The surface this binder covers is formed by two helices and their neighbouring loops, with a nonpolar middle and charged residues around the rim. It belongs to a RidA family protein from Pseudomonadota.

The target's sequence: MNNEEIVRSGTTARWSDTVAWNGLLFLCEVPEKLDADIAAQAREMLGMLAKRLADNDSSPERLLSVTIYLPQAQDLARFNEIWEAWLPASCAPVRACIHAALTNPLMRVEIQAMAARRHSAH

Our starting binder, a nanobody: QVQLQESGGGLVQPGGSLRLSCAASGTLSSLYFLGWYRQAPGKERELVASIYPGDITFYAESVEGRFTISRDNVKNTLYLQMNSLKPEDTAMYYCRDSATESWGQGTQVTVSS

A model of the two together, with the target as the first chain:
Amino acid sequence: MNNEEIVRSGTTARWSDTVAWNGLLFLCEVPEKLDADIAAQAREMLGMLAKRLADNDSSPERLLSVTIYLPQAQDLARFNEIWEAWLPASCAPVRACIHAALTNPLMRVEIQAMAARRHSAH
Amino acid sequence: QVQLQESGGGLVQPGGSLRLSCAASGTLSSLYFLGWYRQAPGKERELVASIYPGDITFYAESVEGRFTISRDNVKNTLYLQMNSLKPEDTAMYYCRDSATESWGQGTQVTVSS
């Protein structure tokens, strides 16, 4: 694998779903069912994150850094319960969790993540 | 308050197989991950296999291709099939249901050369 090559997936004029470079994976996930409560939105988003990590030779244990955008302050405790249950033990990434408006007002959560990819032997 | 009980450990020769079971007193999570960890003497507990909703599985590099995690929702049981066992697989094995942060008591696997 050429570690200097930038590999992009799901690229549009405005974003890519993933970008990989030098063993690092960059991605964002948002929920799709926006009429749902914070618990359902968070679980959906984290499920999408797990799948994206699996598809890109990574894992939840390999998360390095996350920024969590959580527009509603009252959602923090419930989100934290779901987040902690989703993570493997003793592998939490560095984390910022901030209250900020998102561009879709129905969206209760968004995550921006960086992860380490597994070394490819081939 | 889910309680977990591991079983299926034992003494096995290199190259052998074991199937570990993790029985739950309540329903195993379908919303979060289920996992198998192991701890060898003098080492930190490490995740060896996990299964997430949608049957998304992850394995430690040291066991990939040799171990298979699975679940049986009818029996409410998590499994770890361990093939081609090596002396370095010797450890106490624990299952975990992350929804309740429950750990089992562990089952010993010993692979003697």

We number each chain sequentially, without an antibody numbering scheme. Every structure and binding effect here is predicted by computer, and none is measured at the bench. Each step makes substitutions in the template, our best binder so far.

## Step 1: positions 33 and 96

If F33I/R96K is made, the binder is predicted to bind far worse. In the template, CDR1's F33 rests against target L87 and P88, while CDR3's R96 grazes A89. The variant has no reliable placement on the target, so we cannot apportion the blame.

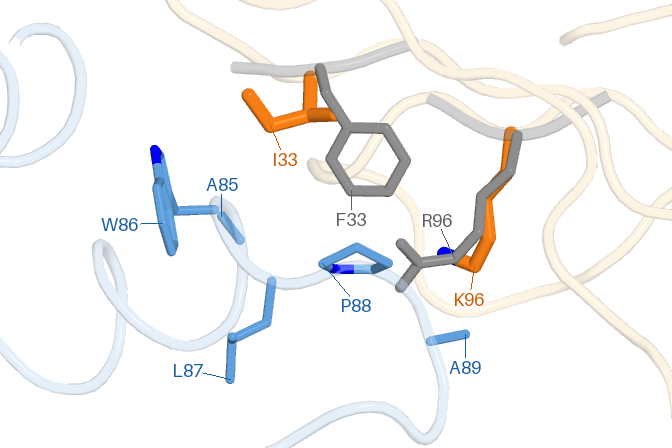
F33I/R96K beside target A85 to A89, with old side chains gray, new ones orange and target residues blue. Throughout, dashed lines are the polar contacts of just the one model drawn; the text goes by what most predictions agree on, which may be fewer bonds.

## Step 2: position 33

F33Q is predicted to enhance affinity, and becomes the template. Glutamine keeps the contact with target P88 but gives up L87. A flexible, polar side chain may suit this loop's exposed backbone, though the contacts alone don't explain the gain.

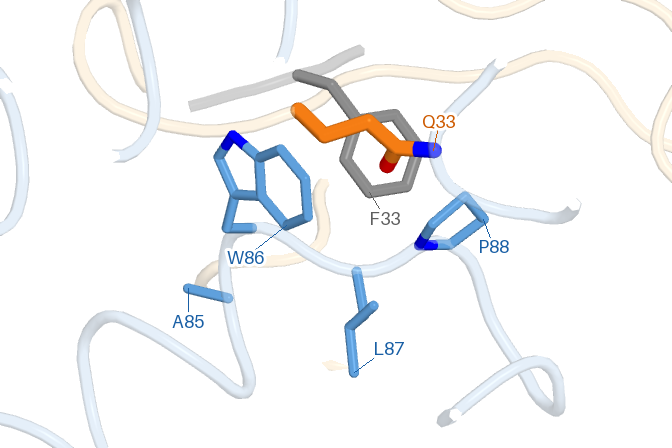
F33Q beside target A85 to P88.

## Step 3: positions 99 and 101

A99L/E101D, in CDR3, makes little difference to predicted binding. Leucine brushes target A85, where alanine had no steady contact, and aspartate removes a close like-charge pairing with target E84. The template stays.

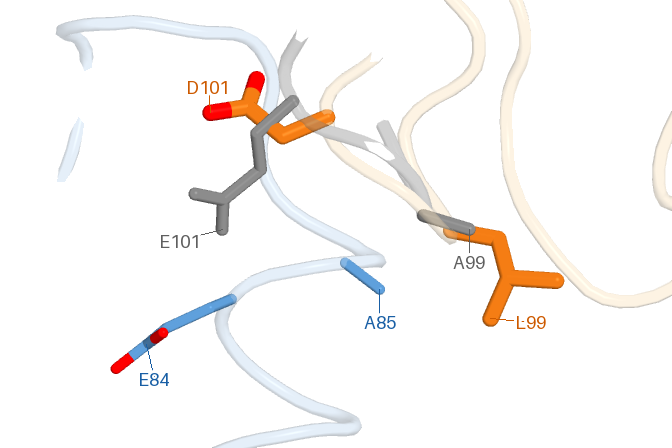
A99L/E101D near target E84 and A85.

## Step 4: positions 52 and 58

Edited by Y52H/F58P, the binder is expected to bind far less strongly. In CDR2, Y52 lies against target P60 and W86, hydrogen-bonding to the W86 backbone, while F58 covers A50, A54 and S58 to P60. Shrinking both aromatics probably undermines this patch, and no dependable complex emerges.

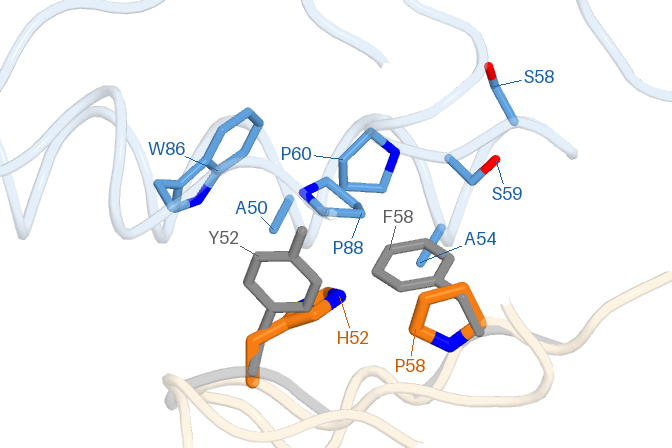
Y52H/F58P laid onto the template's pose, near target A50, A54, P60 and W86.

## Step 5: positions 58 and 59

Put simply, F58L/Y59W makes the modelled binder stick far less tightly, with no trustworthy pose. Binder Y59 holds target R118 through its backbone, which tryptophan could also do. That points suspicion at the lost F58 ring, without proving it.

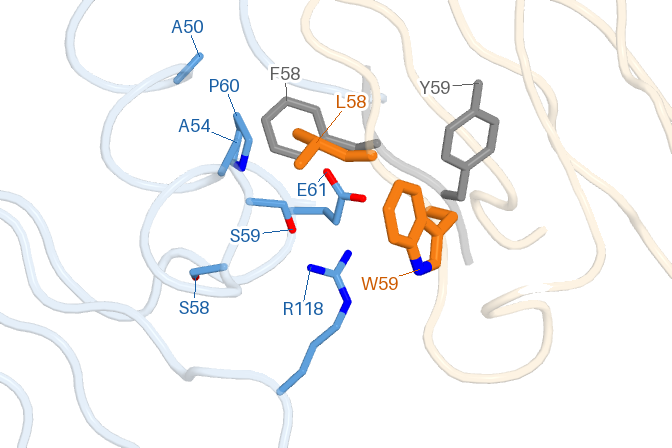
F58L/Y59W near target A54, P60 and R118.

## Step 6: positions 52 and 98

Following Y52F/S98T, predicted binding is far weaker. Phenylalanine lacks the hydroxyl that presumably bonds to the target's W86 backbone, and threonine adds a branch where CDR3's S98 sits against A85. The placement becomes uncertain, and either substitution could be responsible.

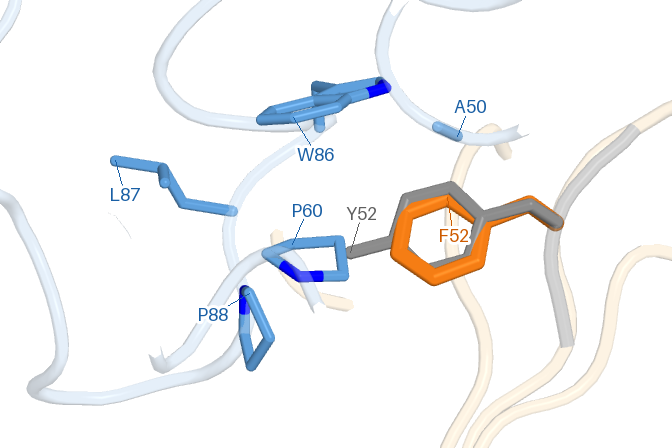
Y52F laid onto the template's pose, near target P60 and W86.

## Step 7: position 98

With S98G, the binder should bind better, according to the prediction. Serine's hydrogen bond to the target's A85 backbone goes, and glycine only skims E84 and A85. But binder Q33 now bonds backbone to backbone with A85 and meets W86, while binder R96 bonds to the L87 backbone. Removing a side chain seems to let its neighbours settle in. We carry S98G forward.

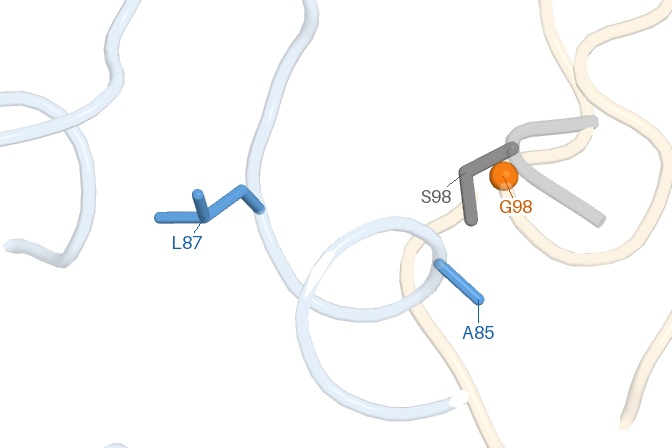
S98G beside target A85 and L87.

## Step 8: position 58

F58I sharply reduces predicted affinity. Phenylalanine touches target A54, S58, S59 and P60, whereas isoleucine keeps only A54 and S59. Binder Y52 also loses its bond to W86. Being hydrophobic is apparently not enough: the flat ring seems to span the patch and steady its neighbour.

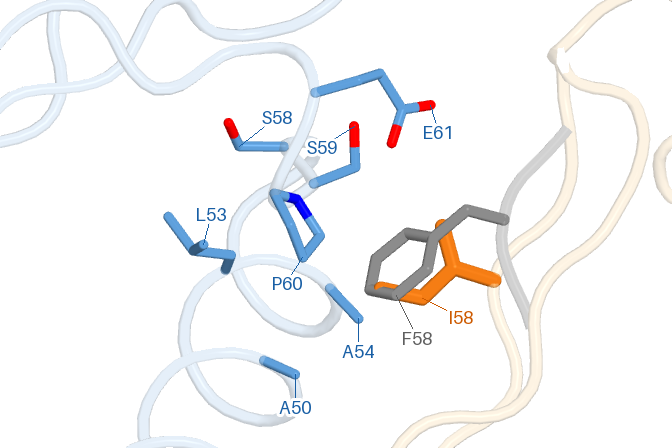
F58I among target A54, S58, S59 and P60.

## Step 9: positions 32 and 99

Y32G/A99E improves computed binding, and becomes the template. Glycine in CDR1 gives up tyrosine's contacts with target R43 and I82, and only grazes A85, while glutamate sits more firmly against A85 than alanine did. Binder E101 no longer lies near target E84, though Y52 loses A50. An acid may suit the neighbourhood of R43, but neither substitution earns sole credit.

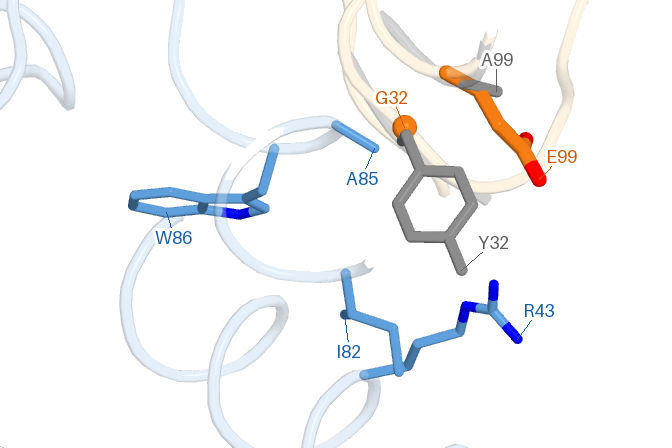
Y32G/A99E near target R43, I82 and A85.

## Step 10: positions 58 and 96

Make F58Y/R96L, and the binder is predicted to bind far less strongly, without a convincing pose. Tyrosine adds a hydroxyl to a ring already nestled among target A50, L53, A54 and P60. Leucine cannot supply arginine's side-chain hydrogen bonding near L87. Both may contribute.

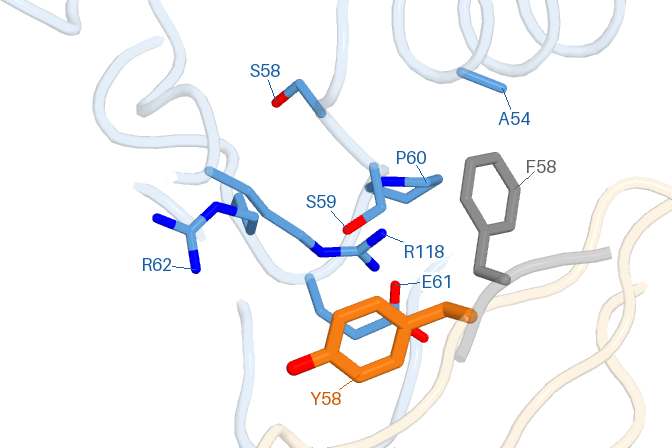
F58Y near target A54, S58, S59 and P60.

## Step 11: positions 33 and 98

Q33F/G98S, which restores two starting residues, makes the modelled binder stick far less tightly. Phenylalanine adds contact with target L87 and serine bonds to A85 again, but position 33 loses its backbone bond. Binder R96 loses its bond to L87, and framework Y37 lets go of A89. The local gains seem to come at the expense of the wider network.

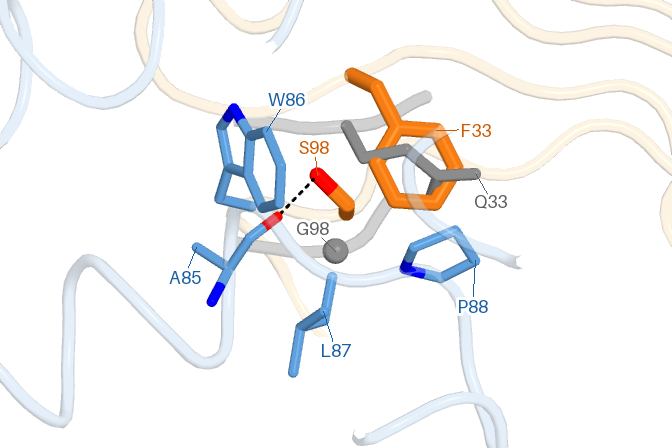
Q33F/G98S beside target A85 to P88.

## Step 12: positions 59 and 99

Following Y59R/E99R, predicted binding is about as strong as before, so the template stands. Position 59 keeps its backbone bond to target R118, while position 99 loosens its contact with A85. Even a charge reversal is tolerated in this pair, which argues against an essential acid at 99.

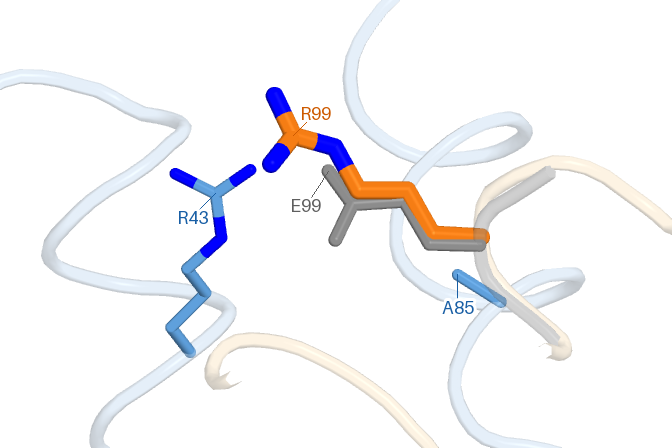
E99R near target R43 and A85.

## Step 13: position 33

If Q33S is made, predicted binding gets worse. Serine keeps the backbone bond to target A85 and adds another, but loses W86 and P88. Binder E101 also approaches target E84 again, and binder E61 leaves R118. Glutamine's reach seems worth more than the extra bond.

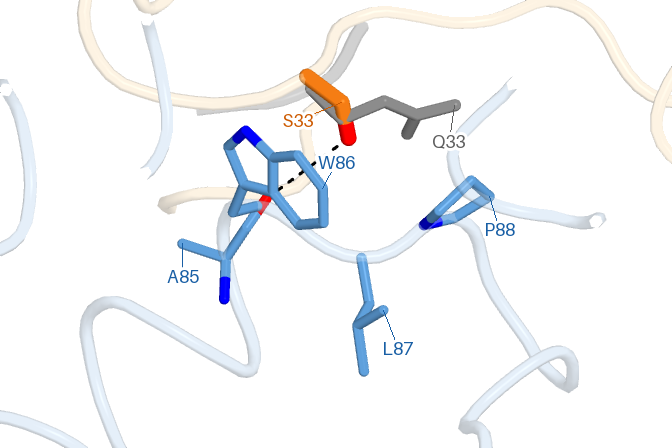
Q33S beside target A85, W86 and P88.

## Step 14: positions 54 and 101

G54E/E101N raises predicted affinity, and we adopt it. CDR2's G54 has no steady contact, whereas glutamate forms a salt bridge with target K51. Position 101 has no lasting contact before or after. The bridge is the likeliest explanation, although removing an acid that can stray near E84 may help.

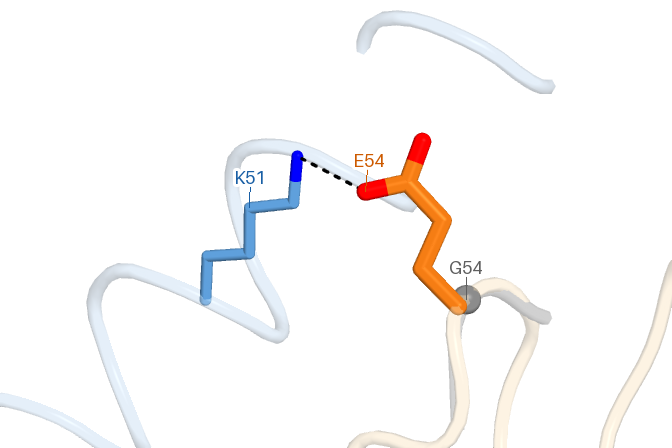
G54E beside target K51.

## Step 15: position 96

R96L makes the binder bind worse in the model. Arginine bonds to the target's L87 backbone and presses against A89, while leucine merely brushes A89. Binder Q33 picks up a bond to L87 but loses its A85 bond and P88 contact. Arginine thus appears to organize its neighbour too.

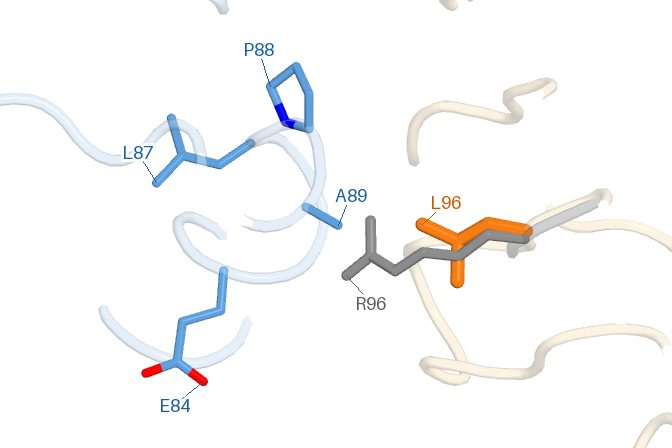
R96L near target L87, P88 and A89.

## Step 16: positions 96 and 98

With R96N/G98L, the binder is expected to bind far less strongly. The shorter asparagine loses both target L87 and A89. Leucine fills the space beside A85 and P88, and binder Q33 loses P88, perhaps crowded out.

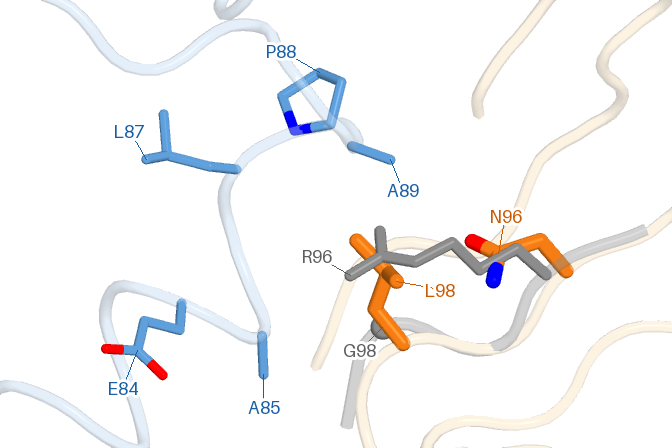
R96N/G98L beside target E84, A85 and L87 to A89.

## Step 17: position 98

Put simply, G98Q makes the predicted grip far looser. Where glycine hardly touches, glutamine bonds to the backbone of target E84, L87 and A89 and lies against A85 and P88. Yet binder R96 loses its bond to L87, and binder E99 loses a salt bridge to R43. Again, a side chain here seems to displace more useful interactions.

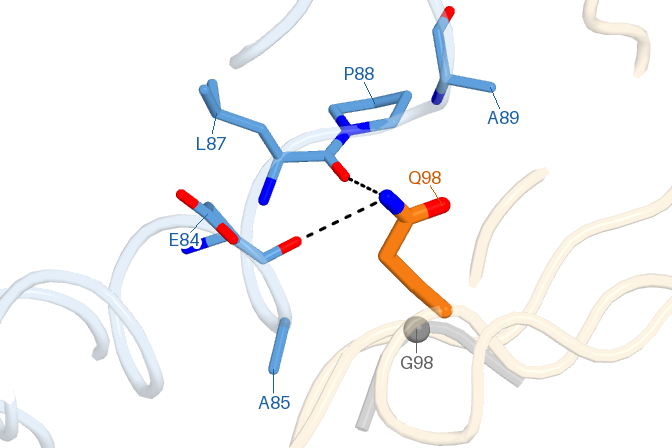
G98Q among target E84, A85 and L87 to A89.

The best design is therefore the template from step 14. It carries Y32G/F33Q/G54E/S98G/A99E/E101N, and is predicted to bind far better than the start, with a confidently modelled interface.

Its sequence: QVQLQESGGGLVQPGGSLRLSCAASGTLSSLGQLGWYRQAPGKERELVASIYPEDITFYAESVEGRFTISRDNVKNTLYLQMNSLKPEDTAMYYCRDGETNSWGQGTQVTVSS

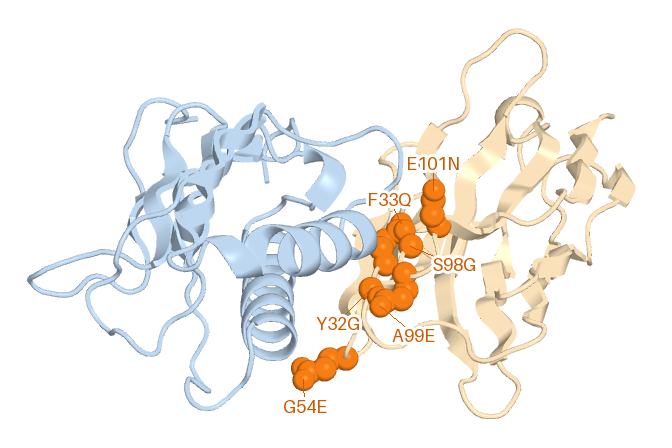
The final complex, with the target pale blue, the binder pale orange and side chains that differ from the start as orange spheres.

So what does this target want? Over its patch around A50, A54, P60 and W86, the predictions favor two binder aromatics, F58 and Y52. The evidence is firmest for F58, since Y52 is only ever replaced alongside another residue.

Along target A85 to A89, they favor long, polar side chains at binder Q33 and R96, with glycine at 98 to leave room and framework Y37 holding A89. At the rim, binder E54, E64 and E99 pair with target K51, R118 and R43, although positions 59 and 99 appear flexible in what they accept.

The predictions advise against replacing the ring at 58, shortening 33 or 96, and filling the space at 98, even with a side chain that makes hydrogen bonds of its own.